Designing a small binder for a bacterial PadR domain

A tryptophan on a strand, its broad ring within reach of a binder, is the most distinctive residue at this site on the N-terminal domain of a bacterial PadR transcription regulator. Nearby lie a proline-rich loop and a helix bearing tyrosine and arginine. All structures and binding changes described here are computed predictions, not laboratory measurements.

Target sequence: MAPPERERSPLAHMRRGLIEFCVLTLLSGRDRYAVELVQVLARHDLIAGEGTIYPLLSRLRKQGLVTTAWQESQTGPPRRYYGLTSDGVGALARFSSDWAALSGSVDEIIRGKGDIA

Starting binder: NIAIKYYRVFERVFEEEEEEEDESEESLEDIEDKLQEAVHELGREQGVDDNITQYLTFIFYKALKRNRKKGKIDFYFILFILKIFL

The predicted pose of the binder on its target:
């Protein structure tokens, strides 16, 4: 039997957009490499598999929202760090505002549904 | 053989890079993206230490970057490095 159609639903698309926002937020604090991002996102059950982070990071780089640089370390290998660009800071700010409005509206509707007498 | 699997990853990305006509800095970053994804996925599948994965990714990237500038890849060196790390 084929997998349910809900596994490829709009929720999966919505989750990807939210994960991108979470990645930008994590980078606003400091530059990070991919494994660090995966560890945080997995702890919150936001990432289904480690393989999804690399296409996501590549998309953010191609959009100009993040930049990359190899950083050498005295105690380990060079790592490819991601950092937020000025466009990335702007995108994060716009998304934060839109999310507040959207999530507030959705929550009002959901709570109204539960307010049945 | 693990080393052969990594060599095939390098070979695949090399073939894709040779077909690329855009030699800009942005196309070099595309190569970095492809290498990072492919080498990491193989390392995770094979249980290879993350430090080794990062070293191999960097070495592969530098080899492909040098090839773009000088048209020279020493495939025996790539195999030698893989034997040392794996």
């Amino acid at each position: 039997m084929a997998p349910p159609e809900r596994e490829r639903s709009p929720l999966a698309h919505m989750r990807r957009g939210l994960i991108e926002f979470c990645v930008l937020t994590l980078l606003s604090g400091r530059d990070r490499y991919a494994v660090e991002l995966v560890q945080v996102l997995a702890r919150h059950d936001l990432i289904a598999g480690e393989g999804t982070i690399y296409p996501l990071l590549s998309r953010l780089r191609k959009q100009g929202l993040v930049t990359t640089a190899w950083q050498e370390s005295q105690t380990g290998p060079p790592r490819r760090y991601y950092g937020l660009t000025s466009d990335g800071v702007g995108a994060l700010a716009r998304f934060s505002s839109d999310w507040a409005a959207l999530s507030g509206s959705v929550d009002e509707i959901i709570r109204g549904k539960g307010d049945i007498a | 053989n693990i080393a052969i699997k990594y060599y095939r990853v390098f070979e695949r990305v090399f073939e894709e890079e040779e077909e690329e006509e855009d030699e800009s800095e942005e196309s070099l970053e595309d190569i970095e993206d492809k290498l990072q994804e492919a080498v990491h996925e193989l390392g995770r599948e094979q249980g290879v230490d993350d430090n080794i994965t990062q070293y191999l990714t960097f070495i592969f990237y530098k080899a492909l970057k040098r090839n773009r500038k000088k048209g020279k890849i020493d495939f025996y060196f790539i195999l030698f490095i893989l034997k040392i790390f794996l």

The 86-residue binder meets the target with its second and third helices. Every mutation is in the binder, and each mutant is compared with the parent sequence, meaning the best design so far.

1. What does E32R + Q36N do, given that in helix 2 Glu32 forms a salt bridge with target Arg80, while Gln36 rests on target Tyr54 and hydrogen-bonds to Arg80 and Tyr82? Predicted binding is far weaker. The mutant cannot be placed reliably on the target. Arginine facing arginine may repel, and asparagine may be too short, but the two effects cannot be separated.

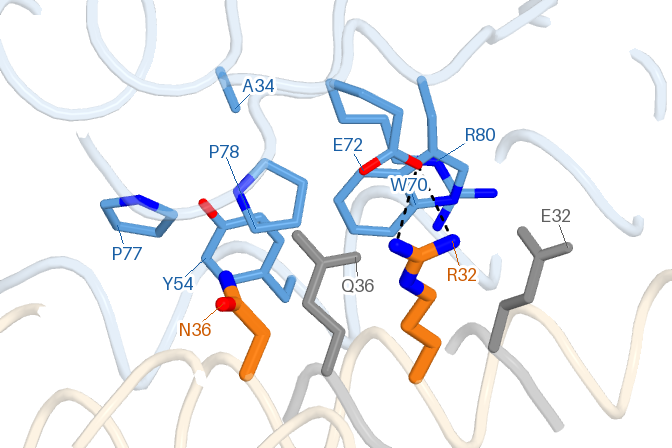
Q36N + E32R near target Tyr54, Trp70 and Arg80, with old side chains in gray, new ones in orange and target residues in blue. Each close-up shows one of several predicted models, with close polar atoms joined by dashes; the discussion ignores those that don't recur across predictions.

2. Binder Asp33 in helix 2 bonds to target Ser58, Arg61 and Arg80, and Tyr55 in helix 3 lies along the target's Gly76–Pro78 loop, hydrogen-bonding to its backbone. How does D33E + Y55L fare? Computed binding drops sharply. No dependable bound arrangement emerges. The longer acid may fit poorly, or the prolines may need a ring against them.

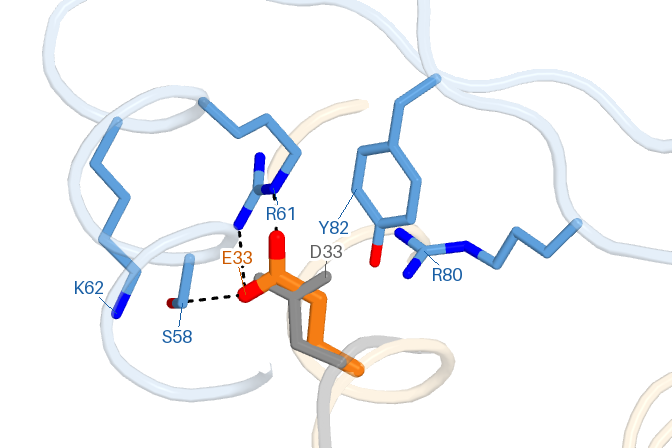
D33E beside target Ser58, Arg61 and Arg80.

3. What follows from N51D, where the helix 3 asparagine touches target Pro77 and hydrogen-bonds to Arg79? Predicted binding is about the same, and the parent sequence stays. Aspartate keeps the proline contact and forms a salt bridge with Arg79. Its added attraction may be offset by the cost of shedding water.

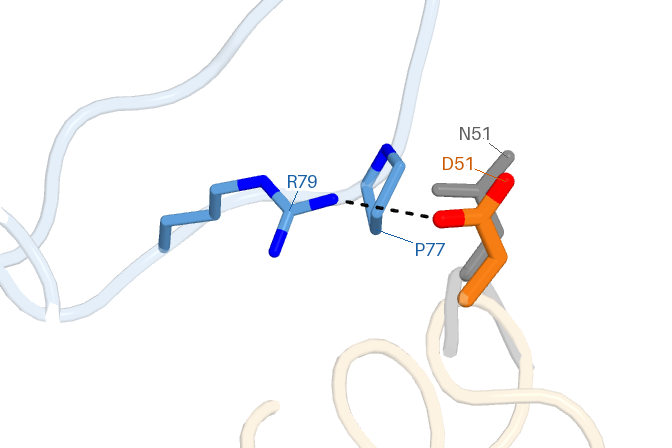
N51D with target Pro77 and Arg79.

4. In helix 2, Glu29 and Asp30 both pair with target Arg61, Glu29 also makes a backbone hydrogen bond with target Arg80, and His40 hydrogen-bonds to target Tyr54. What about E29W + D30Y + H40Y? The mutant is a much poorer predicted binder. Its position on the target is uncertain. Losing two acids while adding bulk is a plausible cause, though no one mutation can be blamed.

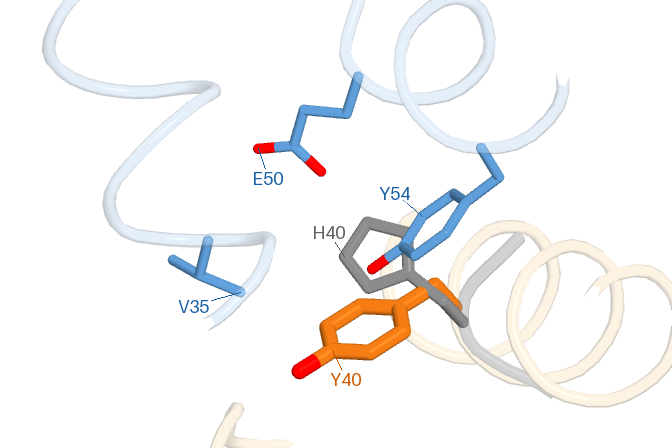
H40Y near target Val35, Glu50 and Tyr54.

5. How does Y6F + Q54S + Y55W compare, when Tyr6 in helix 1 has no lasting target contact, Gln54 in helix 3 touches target Pro77 and Arg79, and Tyr55 lines the proline loop? The modelled interface improves, and all three mutations enter the parent sequence. Binder Ser54 hydrogen-bonds to Arg79, Trp55 covers Pro77 and Pro78 without the old backbone bond, and Glu32 gains a hydrogen bond to target Trp70. Phe6 still makes no steady contact. A broader ring should suit the prolines, but the credit cannot be divided.

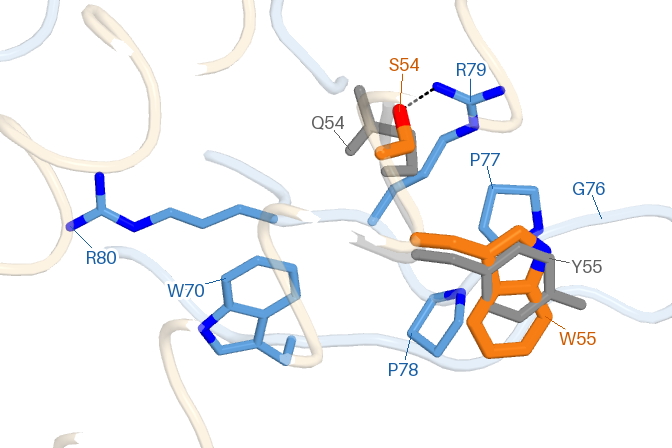
Q54S + Y55W beside target Gly76, Pro77, Pro78 and Arg79.

6. Binder His40 meets target Tyr54, while Phe58 and Tyr61 in helix 3 lean on target Trp70, with Phe58 also reaching Pro78. What comes of H40E + F58M + Y61I? The result is a large predicted loss. The replacements touch the same partners, but the hydrogen bond at position 40 disappears, along with the packing of binder Glu32 on target Arg80 and the salt bridge from binder Asp50 to target Arg79. Removing three rings probably leaves a looser fit against the target's aromatics.

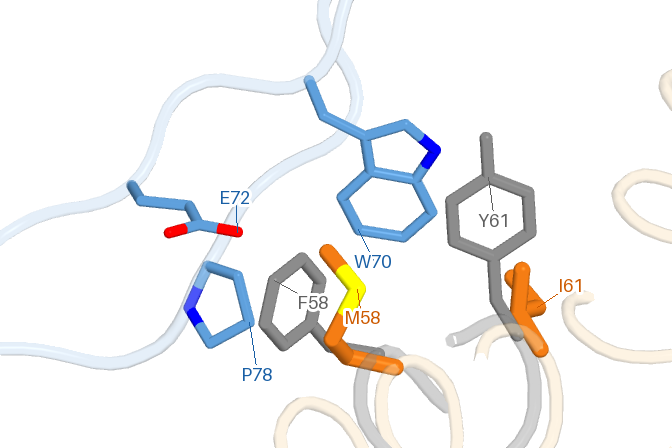
F58M + Y61I near target Trp70 and Pro78.

7. What happens with Y61E, which replaces a binder tyrosine resting on target Trp70? Computed binding goes down. Glutamate only grazes the tryptophan, binder Glu32 loses its hydrogen bond to it, and the contacts of binder Glu32 and Gln36 with target Arg80 thin out. The tyrosine ring seems to cover Trp70 and steady the neighboring contacts.

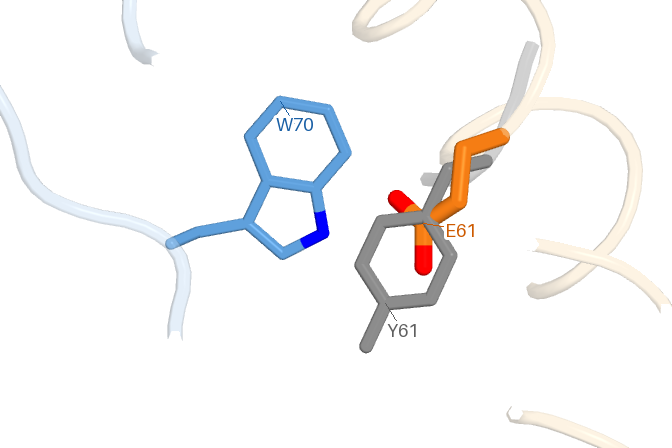
Y61E next to target Trp70.

8. Binder Glu32 bonds to target Trp70 and Arg80, and binder Ser54 touches target Pro77 and bonds to Arg79. Where does E32D + S54G lead? Predicted binding hardly changes, so neither mutation is kept. Asp32 preserves both bonds, while Gly54 scarcely reaches the loop. Binder Glu29 switches from target Arg61 to Thr68 and Arg80, and binder Gln36 loses its hydrogen bonds. Either acid appears workable at position 32, with the polar network rearranging around it.

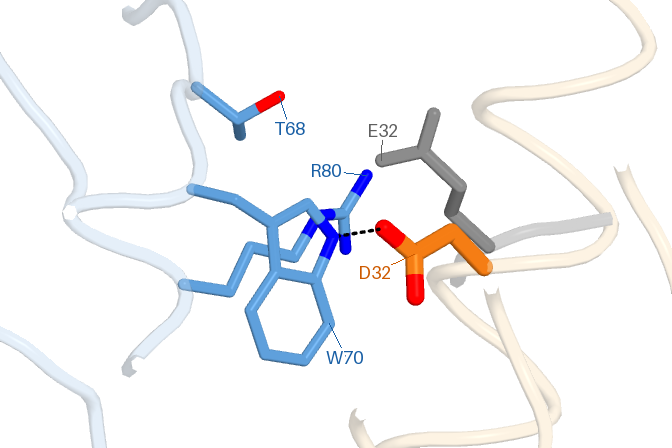
E32D among target Thr68, Trp70 and Arg80.

9. What is the effect of E37D, which shortens a helix 2 side chain lying against target Tyr54 and Pro55? The modelled interface deteriorates. Aspartate touches both residues still, but binder Thr57 loses contact with target Trp70. Glutamate's extra methylene may seat the binder better, although the local contacts do not explain the loss.

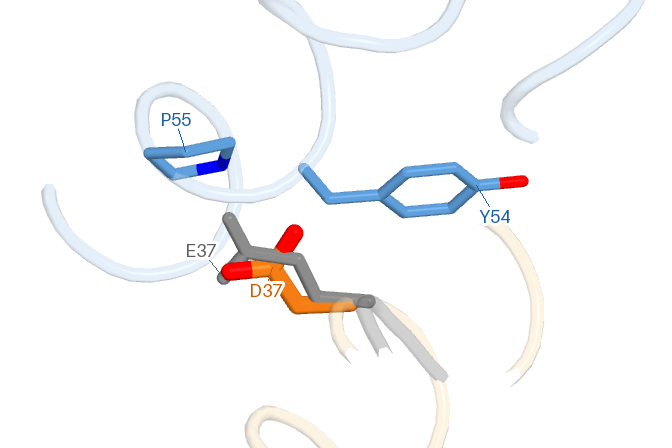
E37D against target Tyr54 and Pro55.

10. How does D33S turn out, given the aspartate's hydrogen bond to target Ser58 and salt bridges to Arg61 and Arg80? Predicted binding is much weaker. No trustworthy complex is found. Serine can hydrogen-bond, but it lacks the charge that presumably holds the two arginines.

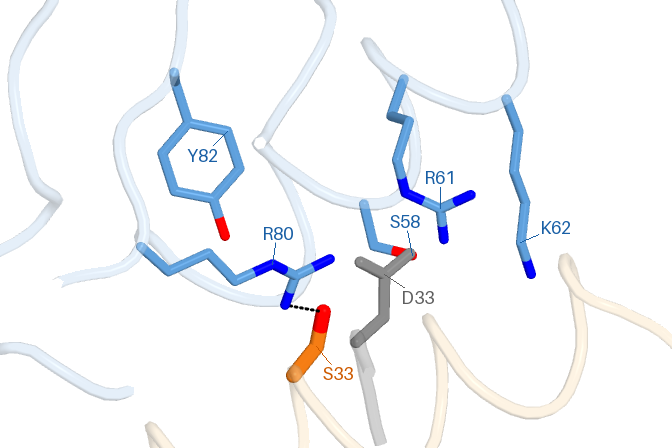
D33S near target Ser58, Arg61 and Arg80.

11. Binder Asp30 pairs with target Arg61, binder Arg44 in helix 2 pairs with target Glu50, and binder Asn51 bonds to target Arg79. What does D30Y + R44H + N51W bring? Computed binding falls steeply. Tyr30 touches target Lys62 instead, His44 finds no steady partner, and Trp51 keeps only the Pro77 contact. Binder Glu32 and Gln36 lose contacts too. The new rings apparently cannot replace the polar links, though each mutation's share is unknown.

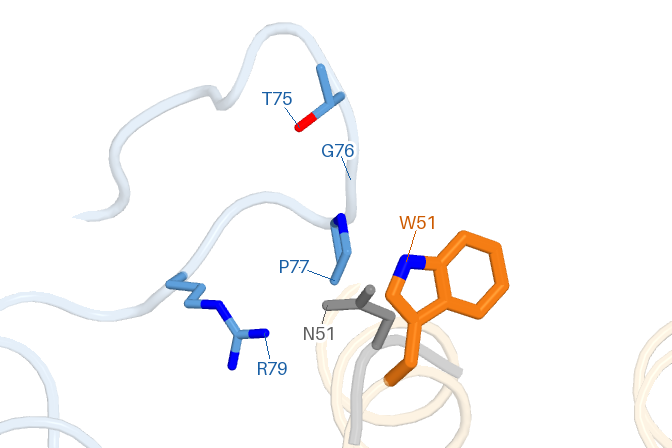
N51W beside target Gly76, Pro77 and Arg79.

12. What about T57E, at a helix 3 threonine that touches target Trp70? The mutant is a better predicted binder and becomes the parent sequence. Glu57 also lies against Trp70, and binder Asp50 picks up a contact with target Val35. The longer side chain may cover the ring better or suit the arginine-rich surroundings, but no new salt bridge appears, so the reason is uncertain.

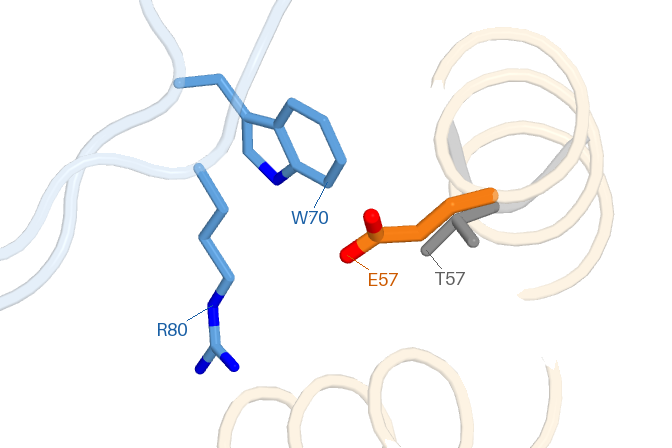
T57E with target Trp70 and Arg80.

13. Binder Gln36 touches target Tyr54 and bonds to Arg80 and Tyr82, binder Glu37 rests on target Tyr54 and Pro55, and binder Ser54 bonds to target Arg79. How does Q36S + E37R + S54E perform? It gives a predicted loss. Ser36 makes neither hydrogen bond, while Arg37 keeps the same neighbors. Glu54 touches target Tyr33 and pairs with Arg79, but binder Asp50 loses its own bridge to that arginine. The new salt bridge may therefore be merely an exchange, too little to offset the missing bonds.

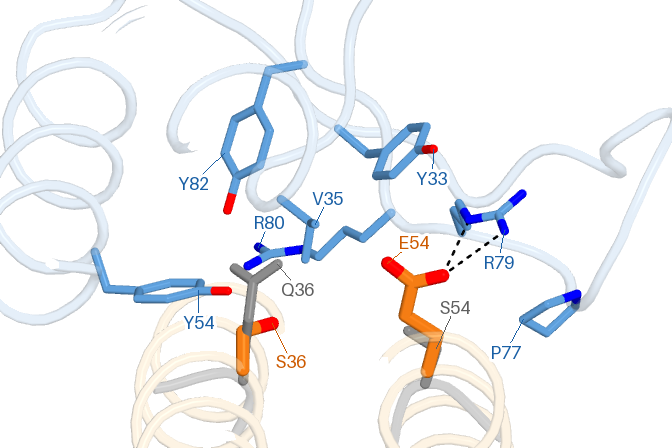
S54E + Q36S near target Tyr33, Tyr54, Arg79, Arg80 and Tyr82.

14. What results from W55V, where the binder's tryptophan spans target Gly76, Pro77 and Pro78? Predicted binding is weaker. Valine reaches only Pro77, although binder Ser54 now packs against target Arg79. A small branched side chain probably cannot cover this loop as a broad ring does.

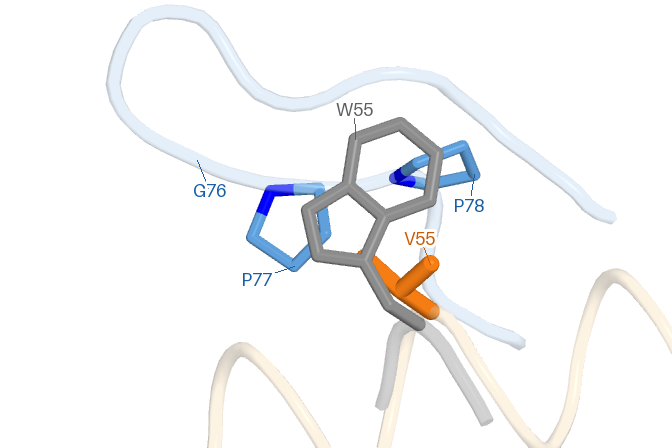
W55V beside target Gly76, Pro77 and Pro78.

15. Binder Asp30 pairs with target Arg61, Asp33 bonds to target Ser58, Arg61 and Arg80, and Asn51 bonds to target Arg79. What does D30N + D33S + N51L do? The modelled interface deteriorates severely. The binder has no convincing placement. D33S alone already caused a large predicted loss, so this mutant says little about the other two mutations.

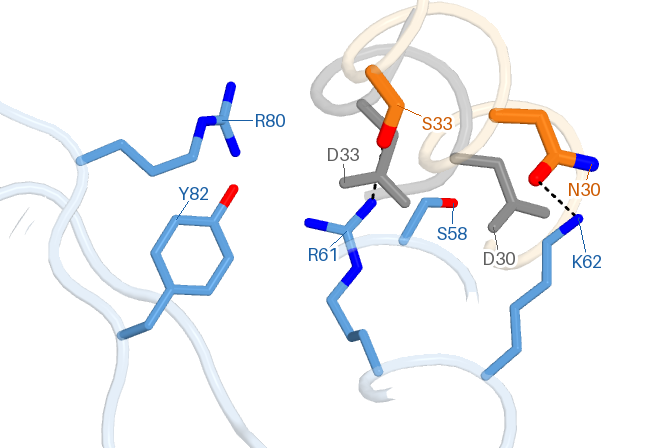
D33S + D30N near target Ser58, Arg61, Lys62 and Arg80.

16. How does D33W fare, placing a large ring where the aspartate meets target Ser58, Arg61 and Arg80? Computed binding goes down greatly. The bound arrangement cannot be predicted with confidence. Tryptophan removes the charge and probably crowds the site. Together with the serine and glutamate mutants, this suggests a need for a compact acid, though glutamate was tried only alongside another mutation.

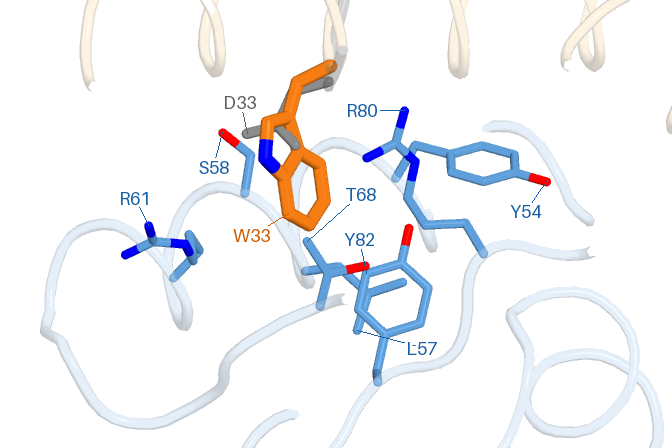
D33W among target Tyr54, Ser58, Arg61, Arg80 and Tyr82.

17. In helix 2, Glu29 forms a salt bridge with target Arg61, while Glu41 has no lasting target contact. What comes of E29Q + E41I? This is a predicted gain, and both mutations are kept. Gln29 holds Arg61 through a hydrogen bond and Ile41 settles against target Tyr54, while binder Asp50 loses its contacts with target Val35 and Arg79. New hydrophobic packing is a plausible reason, but neither mutation was tried alone.

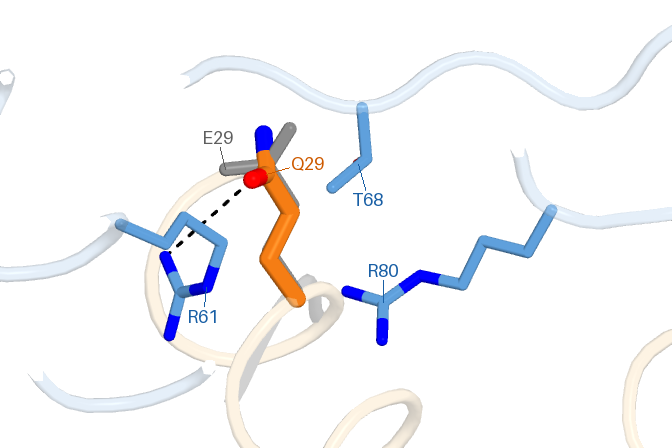
E29Q near target Arg61, Thr68 and Arg80.

The best design overall carries Y6F + E29Q + E41I + Q54S + Y55W + T57E. It is a far better predicted binder than the starting design, and its interface is modelled with confidence.

Final binder: NIAIKFYRVFERVFEEEEEEEDESEESLQDIEDKLQEAVHILGREQGVDDNITSWLEFIFYKALKRNRKKGKIDFYFILFILKIFL

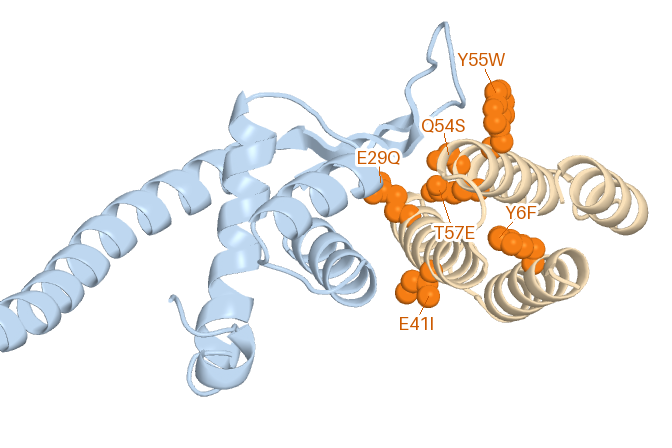
The whole final complex, with the target in pale blue, the binder in pale orange and side chains that differ from the start as orange spheres.

For this target, the predictions most clearly favor aspartate at binder position 33, between target Arg61 and Arg80. They also favor a broad ring at 55 over the target's proline loop, and tyrosine at 61 with glutamate at 57 against target Trp70. At 37, facing target Tyr54 and Pro55, glutamate is preferred to aspartate.

Evidence from combined mutations is less certain. It supports acids at binder positions 30 and 32, glutamine at 29 and 36, histidine at 40 and isoleucine at 41 beside target Tyr54, arginine at 44 opposite target Glu50, and phenylalanine at 58 on target Trp70. Small polar residues at 51 and 54 suit target Arg79, with asparagine and aspartate predicted to serve about equally at 51.

The predictions argue against removing the acid at 33, trading the rings at 55 and 61 for smaller side chains and, more tentatively, placing positive charge or bulky aromatics opposite the target's arginines.